# Fitting a nanobody to a Phytophthora endoglucanase

A tryptophan sits on a strand of our target, the xyloglucan-specific endo-beta-1,4-glucanase 1 of Phytophthora nicotianae, offering a broad ring to pack against and a backbone to hydrogen-bond with.

The target sequence: GEYCGQWDWAKSTQYTVYNNLWNKNAAASGSQCTGVDKISGSTIGWHTSYTWTGGAATEVKSYSNAALIFSPKQIKNIKTIPTKMKYSYSHSSGTFVADVSYDLFTSSTATGKNEYEIMIWLAAYGGAGPISSTGKAIATVTIGSNSFKLYKGPNGSTTVFSFVATKTITNFTADLQKFLTYLVNSQGLPSSQYLITLEAGTEPFVGTNAKMTVSSYSAAVN

The starting nanobody (VHH): EVQLVESGGGLVQPGGSLRLSCAASGFTISDYPMSWVRQAPGKGLEWIGVIMPNGITYYNPSLKSLVTISRDNSKNTLYLQMNSLRAEDTATYYCARIGGVLVDDDDDGMDIWGQGTTVTVSS

The two are predicted to dock like this:
């Protein structure tokens, strides 16, 4: 089934899938519902469907996501973070602005507050853009077979790094540790930071009868 | 037994500050979205905000400048810091856990509530 409440969620052995309509009131009207479609070993299929119209078209309305259930681990002690994400996105004609992104958080302790946020945007539809202090990318980085523009900026008390794919990726396979080690080596992310959160989903800004279907998602922290 | 127990309410002068606590037992608070809600005398429930398992907080825009939600996972305790209190902030304050849903369930909201703690702002 589907769940449509602002903070509703469904849990499996390895993932919690949140509706997470955290900023729904920034839209003049709309709704969003999320559902888990299948679970096969470490792989989950899920979807989220929405309409968000009116209000500030530059504001994110939600972040429906699959959150990996794992024990926090210091970046320096992580060997790999293998992940696969295959998805499709449909919408009615008209304005459509959204991103598809991973969202990772780190902290100086295993149970501490978020200190760094690392986003990896597989898609930026309709001119969606990341948090940036300058409005401009601070680097262009090739990781695996994909090219990303890197942005940096604050979000409250956290520092946000956003890798934005230069071409839309709808069938993604990667080791996310490569993104973290790039930041450690080149951008001052302390390797002693614990990875405490790993999520993947979509940030809609505006859209009508929009649906992201994640046909296959997996992640692990080794 | 799953339980939430609020504490820290009382009488405070206008302009004062107060920190409320919500001690959880029978479950781990960092596994659930946790919320604060208040009810002024003779009024309906007013949502204050939520802390998500990933640590991000979201607030009622009308209260955002006055409140901060935090938690201490080692003590399994949720907090509400309130500053620059006014008479209109007089209310009973509740913490609540937001329960999960099964694929075939109806829409669920806050599934476990504390009994509340009363804050009175008066000179």
């Amino acid at each position: 089934g589907e769940y449509c409440g602002q903070w509703d969620w469904a849990k499996s052995t390895q993932y919690t899938v949140y509706n997470n309509l955290w900023n729904k009131n920034a839209a003049a009207s709309g709704s969003q519902c999320t559902g888990v479609d299948k679970i096969s070993g470490s792989t989950i299929g899920w979807h989220t469907s929405y309409t968000w119209t009116g209000g500030a078209a530059t504001e994110v309305k939600s972040y429906s996501n699959a959150a990996l259930i794992f024990s926090p681990k210091q970046i320096k002690n992580i060997k790999t973070i293998p992940t696969k994400m295959k998805y499709s996105y449909s919408h009615s004609s008209g304005t459509f602005v959204a991103d598809v992104s991973y969202d990772l958080f780190t902290s100086s302790t295993a149970t501490g507050k978020n200190e760094y946020e690392i986003m990896i945007w597989l898609a930026a539809y309709g001119g969606a853009g990341p948090i940036s202090s300058t409005g401009k990318a601070i680097a262009t980085v090739t990781i695996g077979s994909n090219s990303f523009k890197l942005y940096k900026g604050p979000n409250g008390s956290t520092t946000v790094f956003s890798f934005v794919a230069t071409k839309t990726i709808t069938n993604f396979t990667a080791d996310l540790q490569k993104f973290l080690t790039y930041l450690v080596n080149s951008q001052g992310l302390p390797s002693s930071q614990y990875l405490i959160t790993l999520e993947a989903g979509t940030e809609p800004f505006v859209g009508t009868n929009a649906k992201m279907t994640v046909s296959s998602y997996s992640a692990a922290v080794n | 037994e799953v339980q939430l127990v609020e504490s820290g309410g009382g009488l405070v002068q206008p302009g004062g500050s107060l920190r409320l606590s919500c001690a959880a037992s029978g479950f781990t608070i960092s596994d659930y979205p946790m919320s604060w809600v208040r009810q002024a005398p003779g009024k309906g429930l007013e949502w204050i905000g939520v802390i998500m398992p990933n640590g991000i907080t979201y607030y009622n825009p009308s209260l955002k400048s006055l409140v901060t939600i935090s938690r201490d996972n080692s003590k399994n305790t949720l907090y509400l810091q309130m500053n620059s209190l006014r008479a209109e902030d007089t209310a009973t304050y509740y913490c609540a856990r937001i329960g999960g849903v099964l694929v075939d369930d109806d829409d669920d909201g806050m599934d476990i509530w504390g009994q509340g703690t009363t804050v009175t702002v008066s000179s």

That tryptophan is target Trp9, which the binder initially meets with CDR1 and CDR3, while CDR2 reaches target Trp7, Tyr18 and Glu199. All structures and outcomes here are computed predictions, not measurements. Numbering runs sequentially along each chain, without an antibody scheme, and residues are the binder's unless assigned to the target.

## 1. P53L + I56T + V103L

What happens when CDR2 gains leucine and threonine, and CDR3 another leucine? The design ranks worse than the start. Pro53 originally rests on target Tyr18 and Ile56 on target Phe105, but the altered binder cannot be placed reliably, so its contacts offer no explanation.

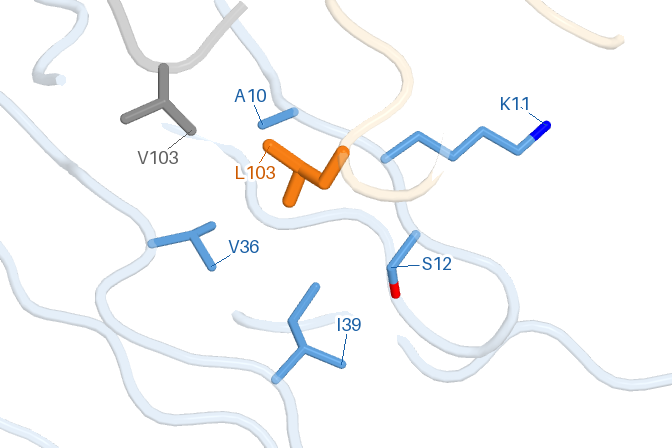
V103L near target Ala10, Lys11, Ser12, Val36 and Ile39 (blue), with the old side chain (gray) overlaid on the pose of the new (orange). The close-ups each come from a single predicted structure, whose polar contacts are dashed; the text counts only contacts that most of the models share.

## 2. P33V + N54E

How does valine in CDR1 fare alongside an acid in CDR2? Predicted affinity falls. Position 33 moves from target Trp9 to Trp7, and Tyr32 also leaves target Trp9. Where Asn54 hydrogen-bonds to target Glu199, Glu54 puts a negative charge beside it, a plausible source of repulsion.

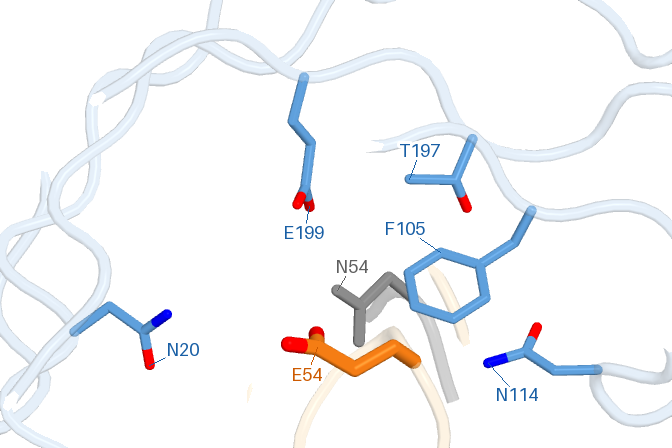
N54E among target Phe105, Asn114, Thr197 and Glu199.

## 3. V101T + V103L

What if two CDR3 valines become threonine and leucine? This ranks far better and becomes the running best. Thr101 keeps the backbone pairing with target Trp9, extends it to target Lys11 and packs against target Ala10. Val103 has no stable partner, whereas Leu103 pairs backbones with target Lys11 and nestles among target Ala10, Ser12, Val36 and Ile39.

CDR3 appears to lie along the target like an added strand, with the longer leucine reaching a hydrophobic patch. Neither replacement earns sole credit, and design 1 shows that Leu103 does not guarantee a gain.

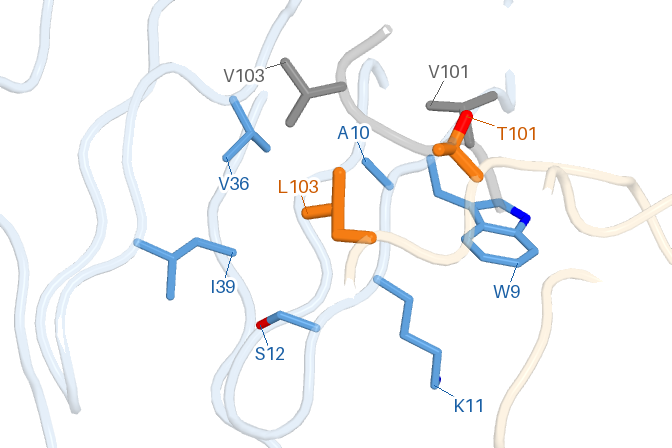
V101T + V103L by target Trp9 to Ser12, Val36 and Ile39, with the old binder overlaid on the new pose.

## 4. P33V + M52F + N54E

How does design 2's pair do on this background, with phenylalanine added in CDR2? Predicted affinity rises slightly, and all three replacements are kept. Phe52 covers target Trp7 and Tyr18 as methionine does, and a ring may suit these aromatic neighbors. Val33 retains target Tyr18 but not Trp9. Glu54 now hydrogen-bonds to target Tyr18, perhaps offsetting its closeness to target Glu199.

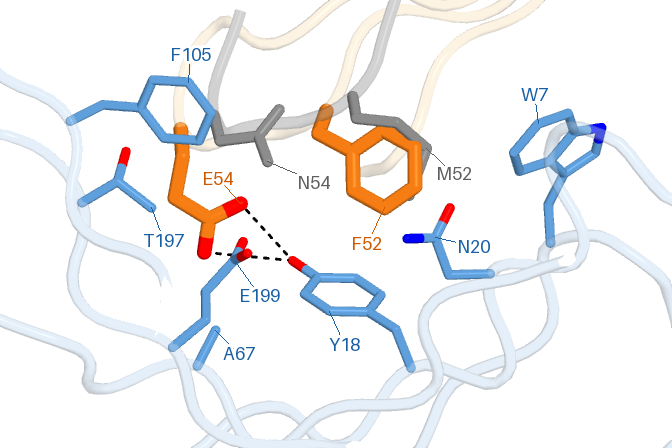
M52F + N54E with target Trp7, Tyr18, Asn20 and Glu199.

## 5. Y58H + G100M + T101F

What comes of a bulkier CDR3, plus histidine in CDR2? The combination is computed to be unfavorable. His58 keeps tyrosine's partners, Met100 lies against target Trp9 and Lys11, and Phe101 reaches target Tyr3 and Asp8. However, Leu102 loses target Trp9 and Lys11, and Asp31 its bond to the latter, so the added bulk may displace existing contacts.

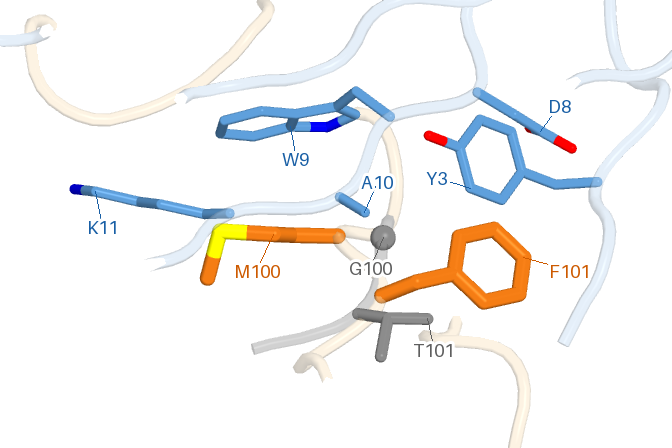
G100M + T101F beside target Tyr3 and Asp8 to Lys11.

## 6. V50I + F52V + T101I

How do branched aliphatic side chains serve in CDR2 and CDR3? The design ranks far worse. Ile50 still meets target Trp7 and Ile101 preserves the backbone pairing, but the short Val52 loses target Trp7, and Asp104 leaves target Ser12. Thinner packing may contribute, though it hardly explains so large a drop.

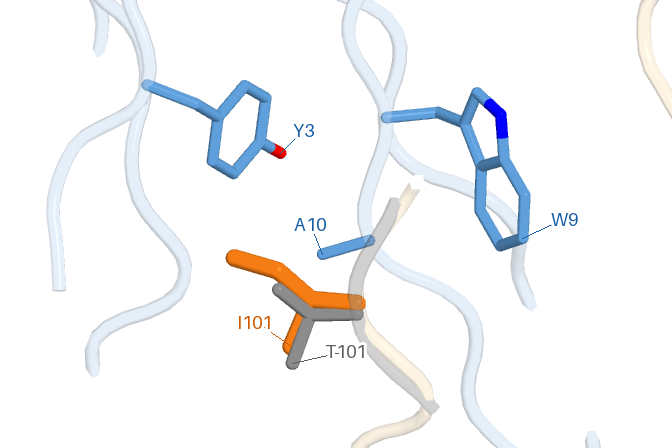
T101I with target Tyr3, Trp9 and Ala10.

## 7. F52L + I56P

And leucine with proline in CDR2? Predicted affinity falls. Leu52 holds target Trp7 but loses target Tyr18, as does Val33. Pro56 gives up target Phe105 and only grazes target Asn114, and its ring may also constrain the loop.

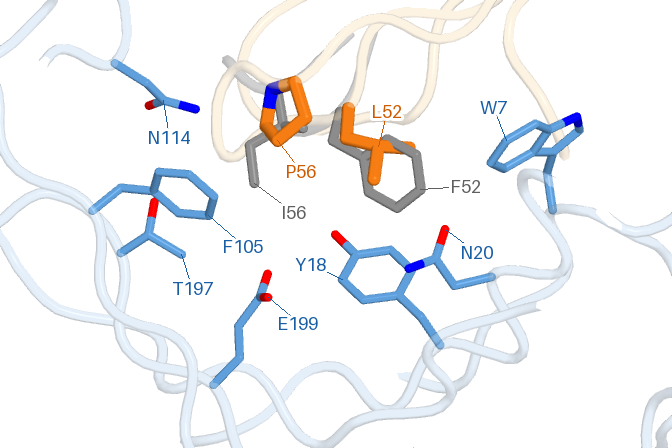
F52L + I56P near target Trp7, Tyr18, Phe105 and Asn114.

## 8. P53I + L102D + D105T

What if CDR2 loses its proline while CDR3 gains one acid and sheds another? This ranks better and becomes the running best. Pro53 only brushes target Tyr18, whereas Ile53 hydrogen-bonds to it through the backbone and leans on target Trp9. Glu54 bonds to target Thr16 and escapes target Glu199, while Tyr58 bonds to target Asn20.

Asp102 surrenders leucine's packing and position 105 remains unengaged, so CDR2 is the likelier source of the gain. Replacing proline frees a backbone NH, which could account for the new bond at 53.

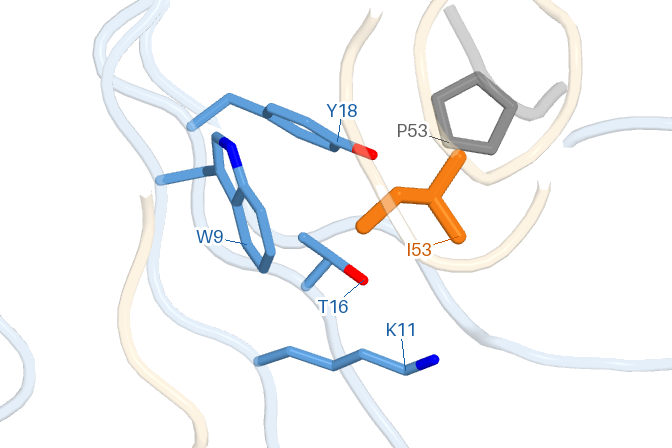
P53I among target Trp9, Lys11, Thr16 and Tyr18.

## 9. I53P + G100S + T101V

What follows if proline returns, with serine and valine in CDR3? The result is computed to be unfavorable. Val101 keeps threonine's contacts and Ser100 settles against target Trp9. Pro53, however, lacks the bond to target Tyr18, and Glu54 leaves target Thr16 for the vicinity of target Glu199, which supports our reading of design 8.

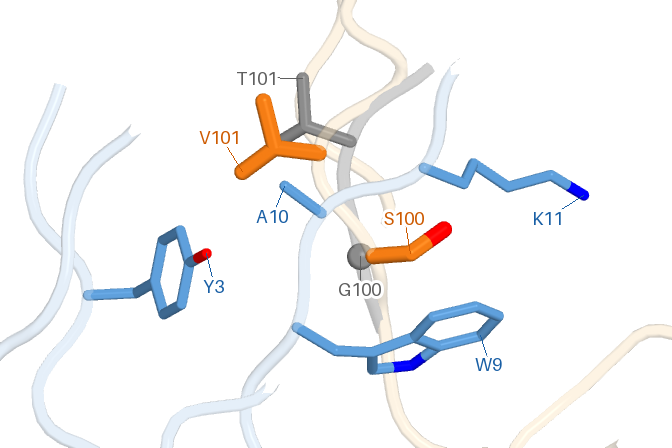
G100S + T101V beside target Tyr3, Trp9, Ala10 and Lys11.

## 10. V33Y + F52N + G99H

Suppose CDR1 and CDR3 gain rings while CDR2 loses one? Predicted affinity falls sharply. Tyr33 spans target Trp7, Trp9 and Tyr18, but Asn52 retains only target Tyr18, and His99 loses glycine's backbone bond to target Trp9. The whole binder shifts and Ile53 loses its hydrogen bond, suggesting that these side chains fit the earlier pose poorly.

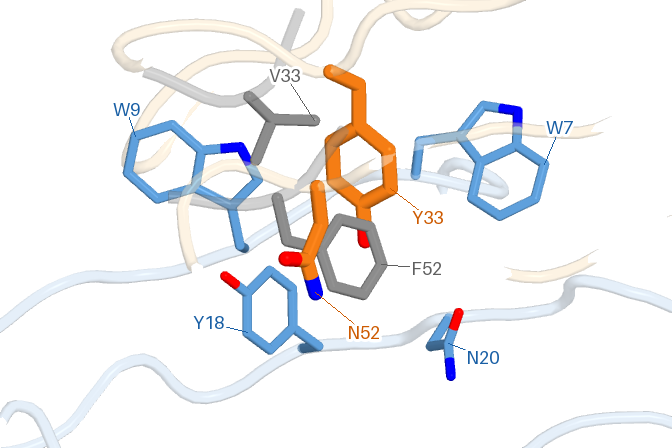
V33Y + F52N with target Trp7, Trp9, Tyr18 and Asn20.

## 11. F52M + I53P + E54N

How does the original CDR2 compare now? It ranks worse. Asn54 recovers its bonds to target Asn114 and Glu199, but the loop's bonds to target Thr16, Tyr18 and Asn20 disappear. With the present CDR3, that second group seems the more valuable.

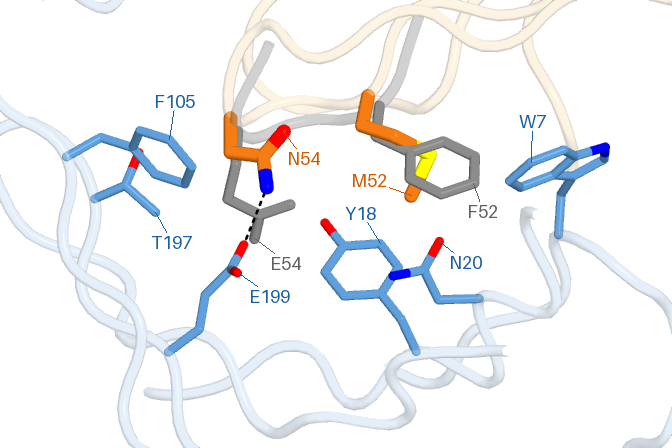
F52M + E54N near target Trp7, Tyr18, Thr197 and Glu199, with the old binder overlaid on the new pose.

## 12. I56H + G99V + T101Y

What about histidine in CDR2 and two larger CDR3 residues? Predicted affinity falls. His56 adds packing with target Thr197 and a hydrogen bond to target Glu199, while Val99 and Tyr101 preserve the backbone bonds. The contacts leave this decline unexplained.

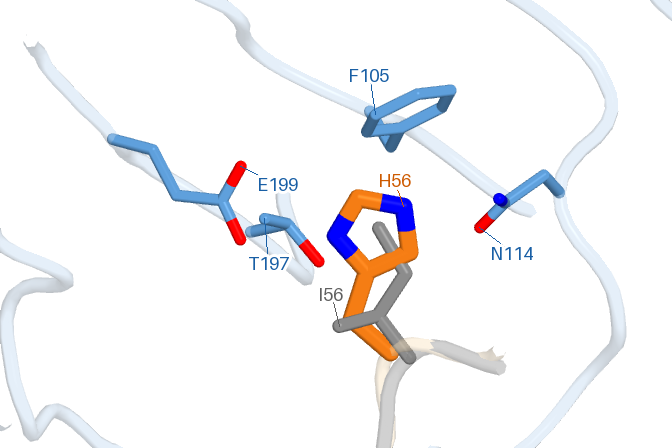
I56H among target Phe105, Asn114, Thr197 and Glu199.

## 13. I53W + E54F + I98V

How does the site take two more CDR2 aromatics and a trimmed CDR3 residue? They are computed to be strongly unfavorable. Val98 keeps isoleucine's contacts and Trp53 engages widely, but Phe54 trades hydrogen bonds to target Thr16 and Tyr18 for contact with target Ile69. Tyr32, Val33 and Leu103 each lose packing, so the large rings may unsettle the wider interface.

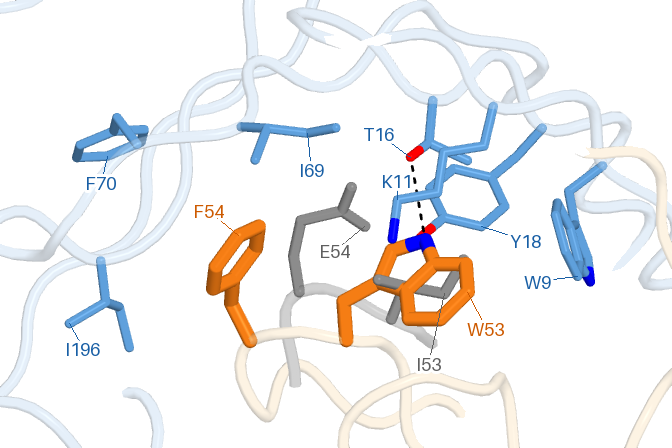
I53W + E54F with target Trp9, Lys11, Thr16, Tyr18 and Ile69.

## 14. F52L + I56W + T101V

What if aromatic bulk moves from 52 to 56, with valine at 101? The design ranks worse. Trp56 spreads over target Phe105, Asn114 and Thr197, and Val101 changes no contacts. Leu52 loses target Trp7 and Asn20, and Tyr58 also releases that asparagine, losses that may outweigh the new packing.

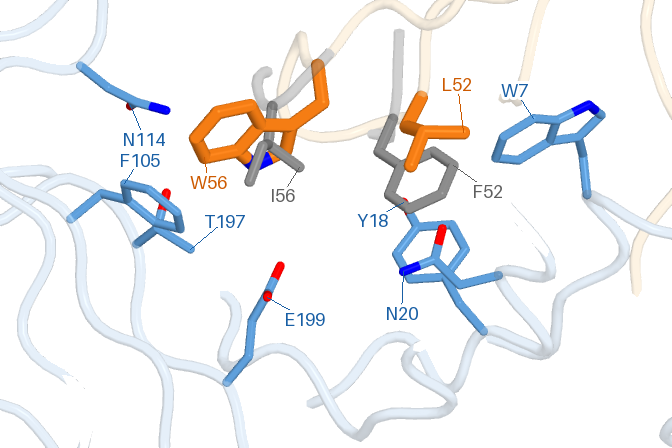
F52L + I56W near target Trp7, Tyr18, Asn20, Phe105 and Thr197.

## 15. I56T + T101V + M110E

Where does threonine in CDR2 lead, alongside valine and glutamate in CDR3? Predicted affinity is about level, and the running best stands. Thr56 leaves target Phe105 and skims target Thr197 and Glu199, Val101 maintains the pairing, and position 110 stays unengaged. Glu54 loses target Thr16 and nears target Glu199 without evident net cost. The hydroxyl at 101 appears dispensable.

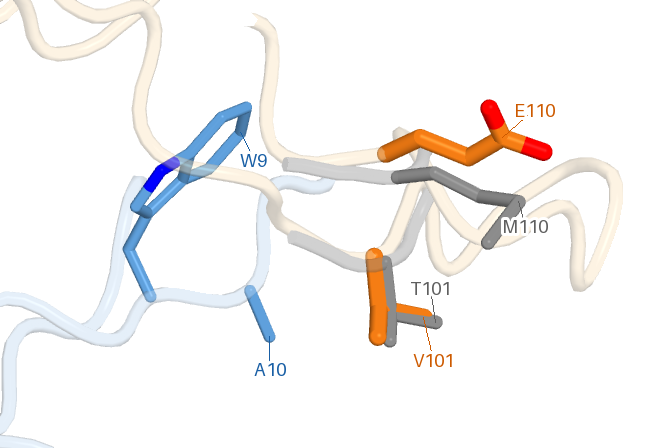
T101V + M110E with target Trp9 and Ala10.

## 16. F52L + I53P

What do leucine and proline do side by side in CDR2? They are computed to be unfavorable. Leu52 loses target Trp7 and Asn20, while Pro53 loses target Trp9 and the bond to target Tyr18. Gly99 also drops its bond to target Trp9, suggesting a looser fit around the aromatic cluster.

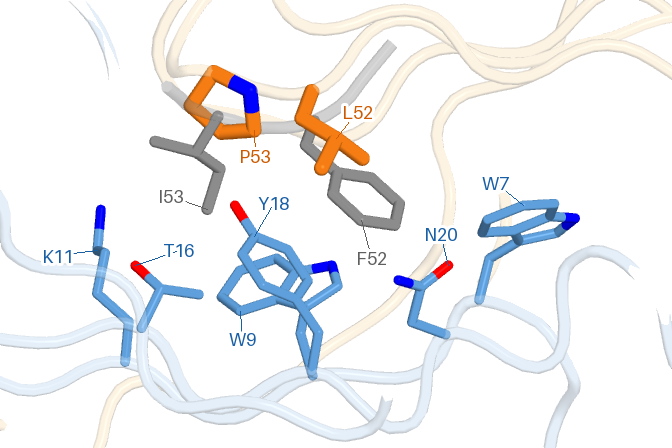
F52L + I53P beside target Trp7, Trp9, Tyr18 and Asn20.

## 17. Y32H + D104T

What of a smaller CDR1 ring and one acid fewer in CDR3? The ranking barely moves, and neither is kept. His32 largely withdraws from target Trp9, and Thr104 exchanges hydrogen bonds with target Thr13 for contact with target Ser12. Both positions seem tolerant, unless their effects cancel.

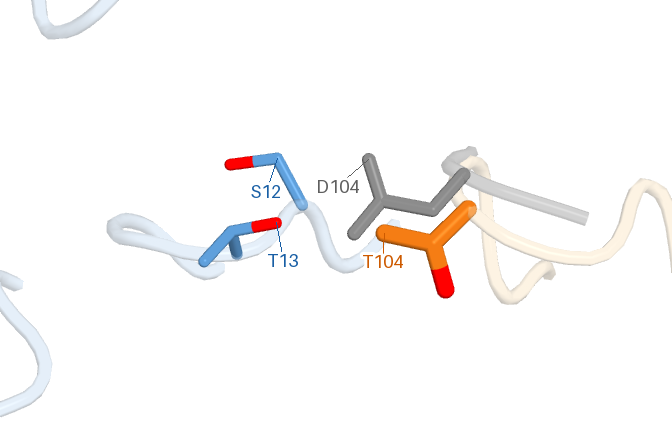
D104T beside target Ser12 and Thr13.

## 18. D106G + D107E + G109S

What happens with glycine, glutamate and serine late in CDR3? Predicted affinity rises, and all three join the running best. Positions 106 and 107 have no lasting contact before or after, Ser109 merely brushes target Trp9, and Ile56 gains target Thr197. These contacts explain little, and an effect on loop shape is only a possibility.

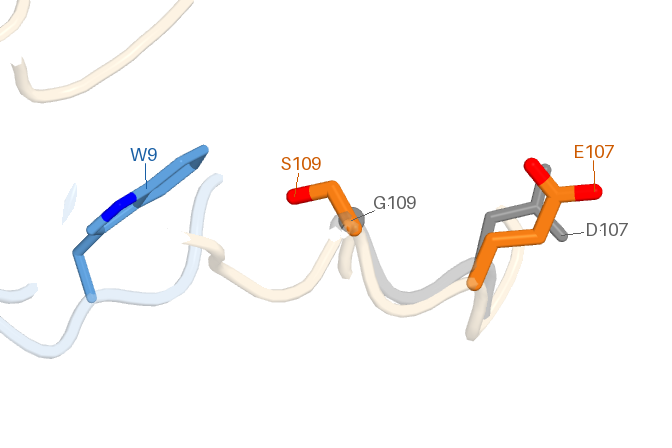
D107E + G109S with target Trp9.

## 19. F52L + I53L + I56T

How do two leucines and a threonine fare in CDR2? The design ranks about the same, leaving the running best in place. Leu52 loses target Trp7 and Asn20, but Leu53 keeps the backbone bond to target Tyr18 and adds target Lys11, while Thr56 hydrogen-bonds to target Thr197. These gains may compensate for the missing ring.

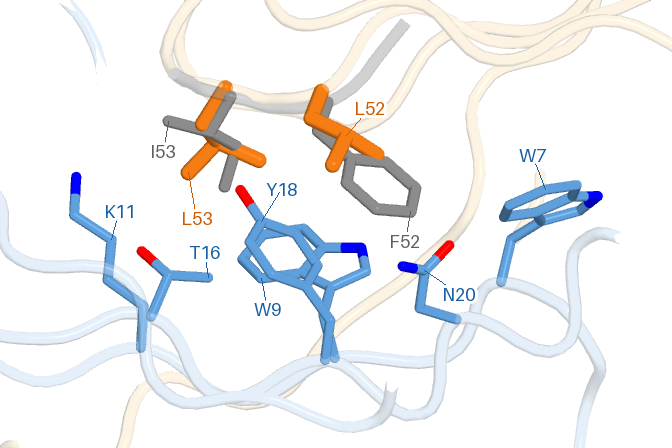
F52L + I53L among target Trp7, Trp9, Lys11, Tyr18 and Asn20.

## What this target wants

Design 18 is the overall best and ranks far better than the start. It carries P33V + M52F + P53I + N54E + V101T + L102D + V103L + D105T + D106G + D107E + G109S, and its interface is predicted with confidence.

Its sequence: EVQLVESGGGLVQPGGSLRLSCAASGFTISDYVMSWVRQAPGKGLEWIGVIFIEGITYYNPSLKSLVTISRDNSKNTLYLQMNSLRAEDTATYYCARIGGTDLDTGEDSMDIWGQGTTVTVSS

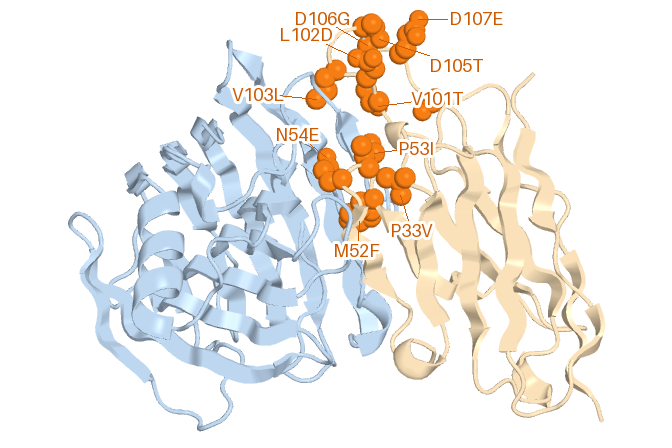
The final complex, with the target pale blue, the binder pale orange and side chains changed from the start as orange spheres.

The predictions favor a CDR3 whose backbone bonds to target Trp9 and Lys11 through positions 98, 99, 101 and 103, with Leu103 against target Val36 and Ile39. Threonine or valine suits 101. Designs with larger residues there, or without glycine at 99 or 100, rank worse, although other replacements always accompany them.

Around target Trp7, Trp9 and Tyr18, they favor hydrophobic cover from Tyr32, Val33, Trp47, Val50, Ile98 and Phe52, with leucine at 52 breaking even in only one combination. Position 53 is best served by isoleucine or leucine with its backbone bonded to target Tyr18. Glu54 fits when directed toward target Thr16 and Tyr18, and Tyr58 extends the interface to target Asn20 and Trp22.

They disfavor combinations that shrink 52 to valine or asparagine, restore Pro53, or put large rings at both 53 and 54. Extra contacts at one position often come with losses elsewhere, so judge each replacement across the whole interface.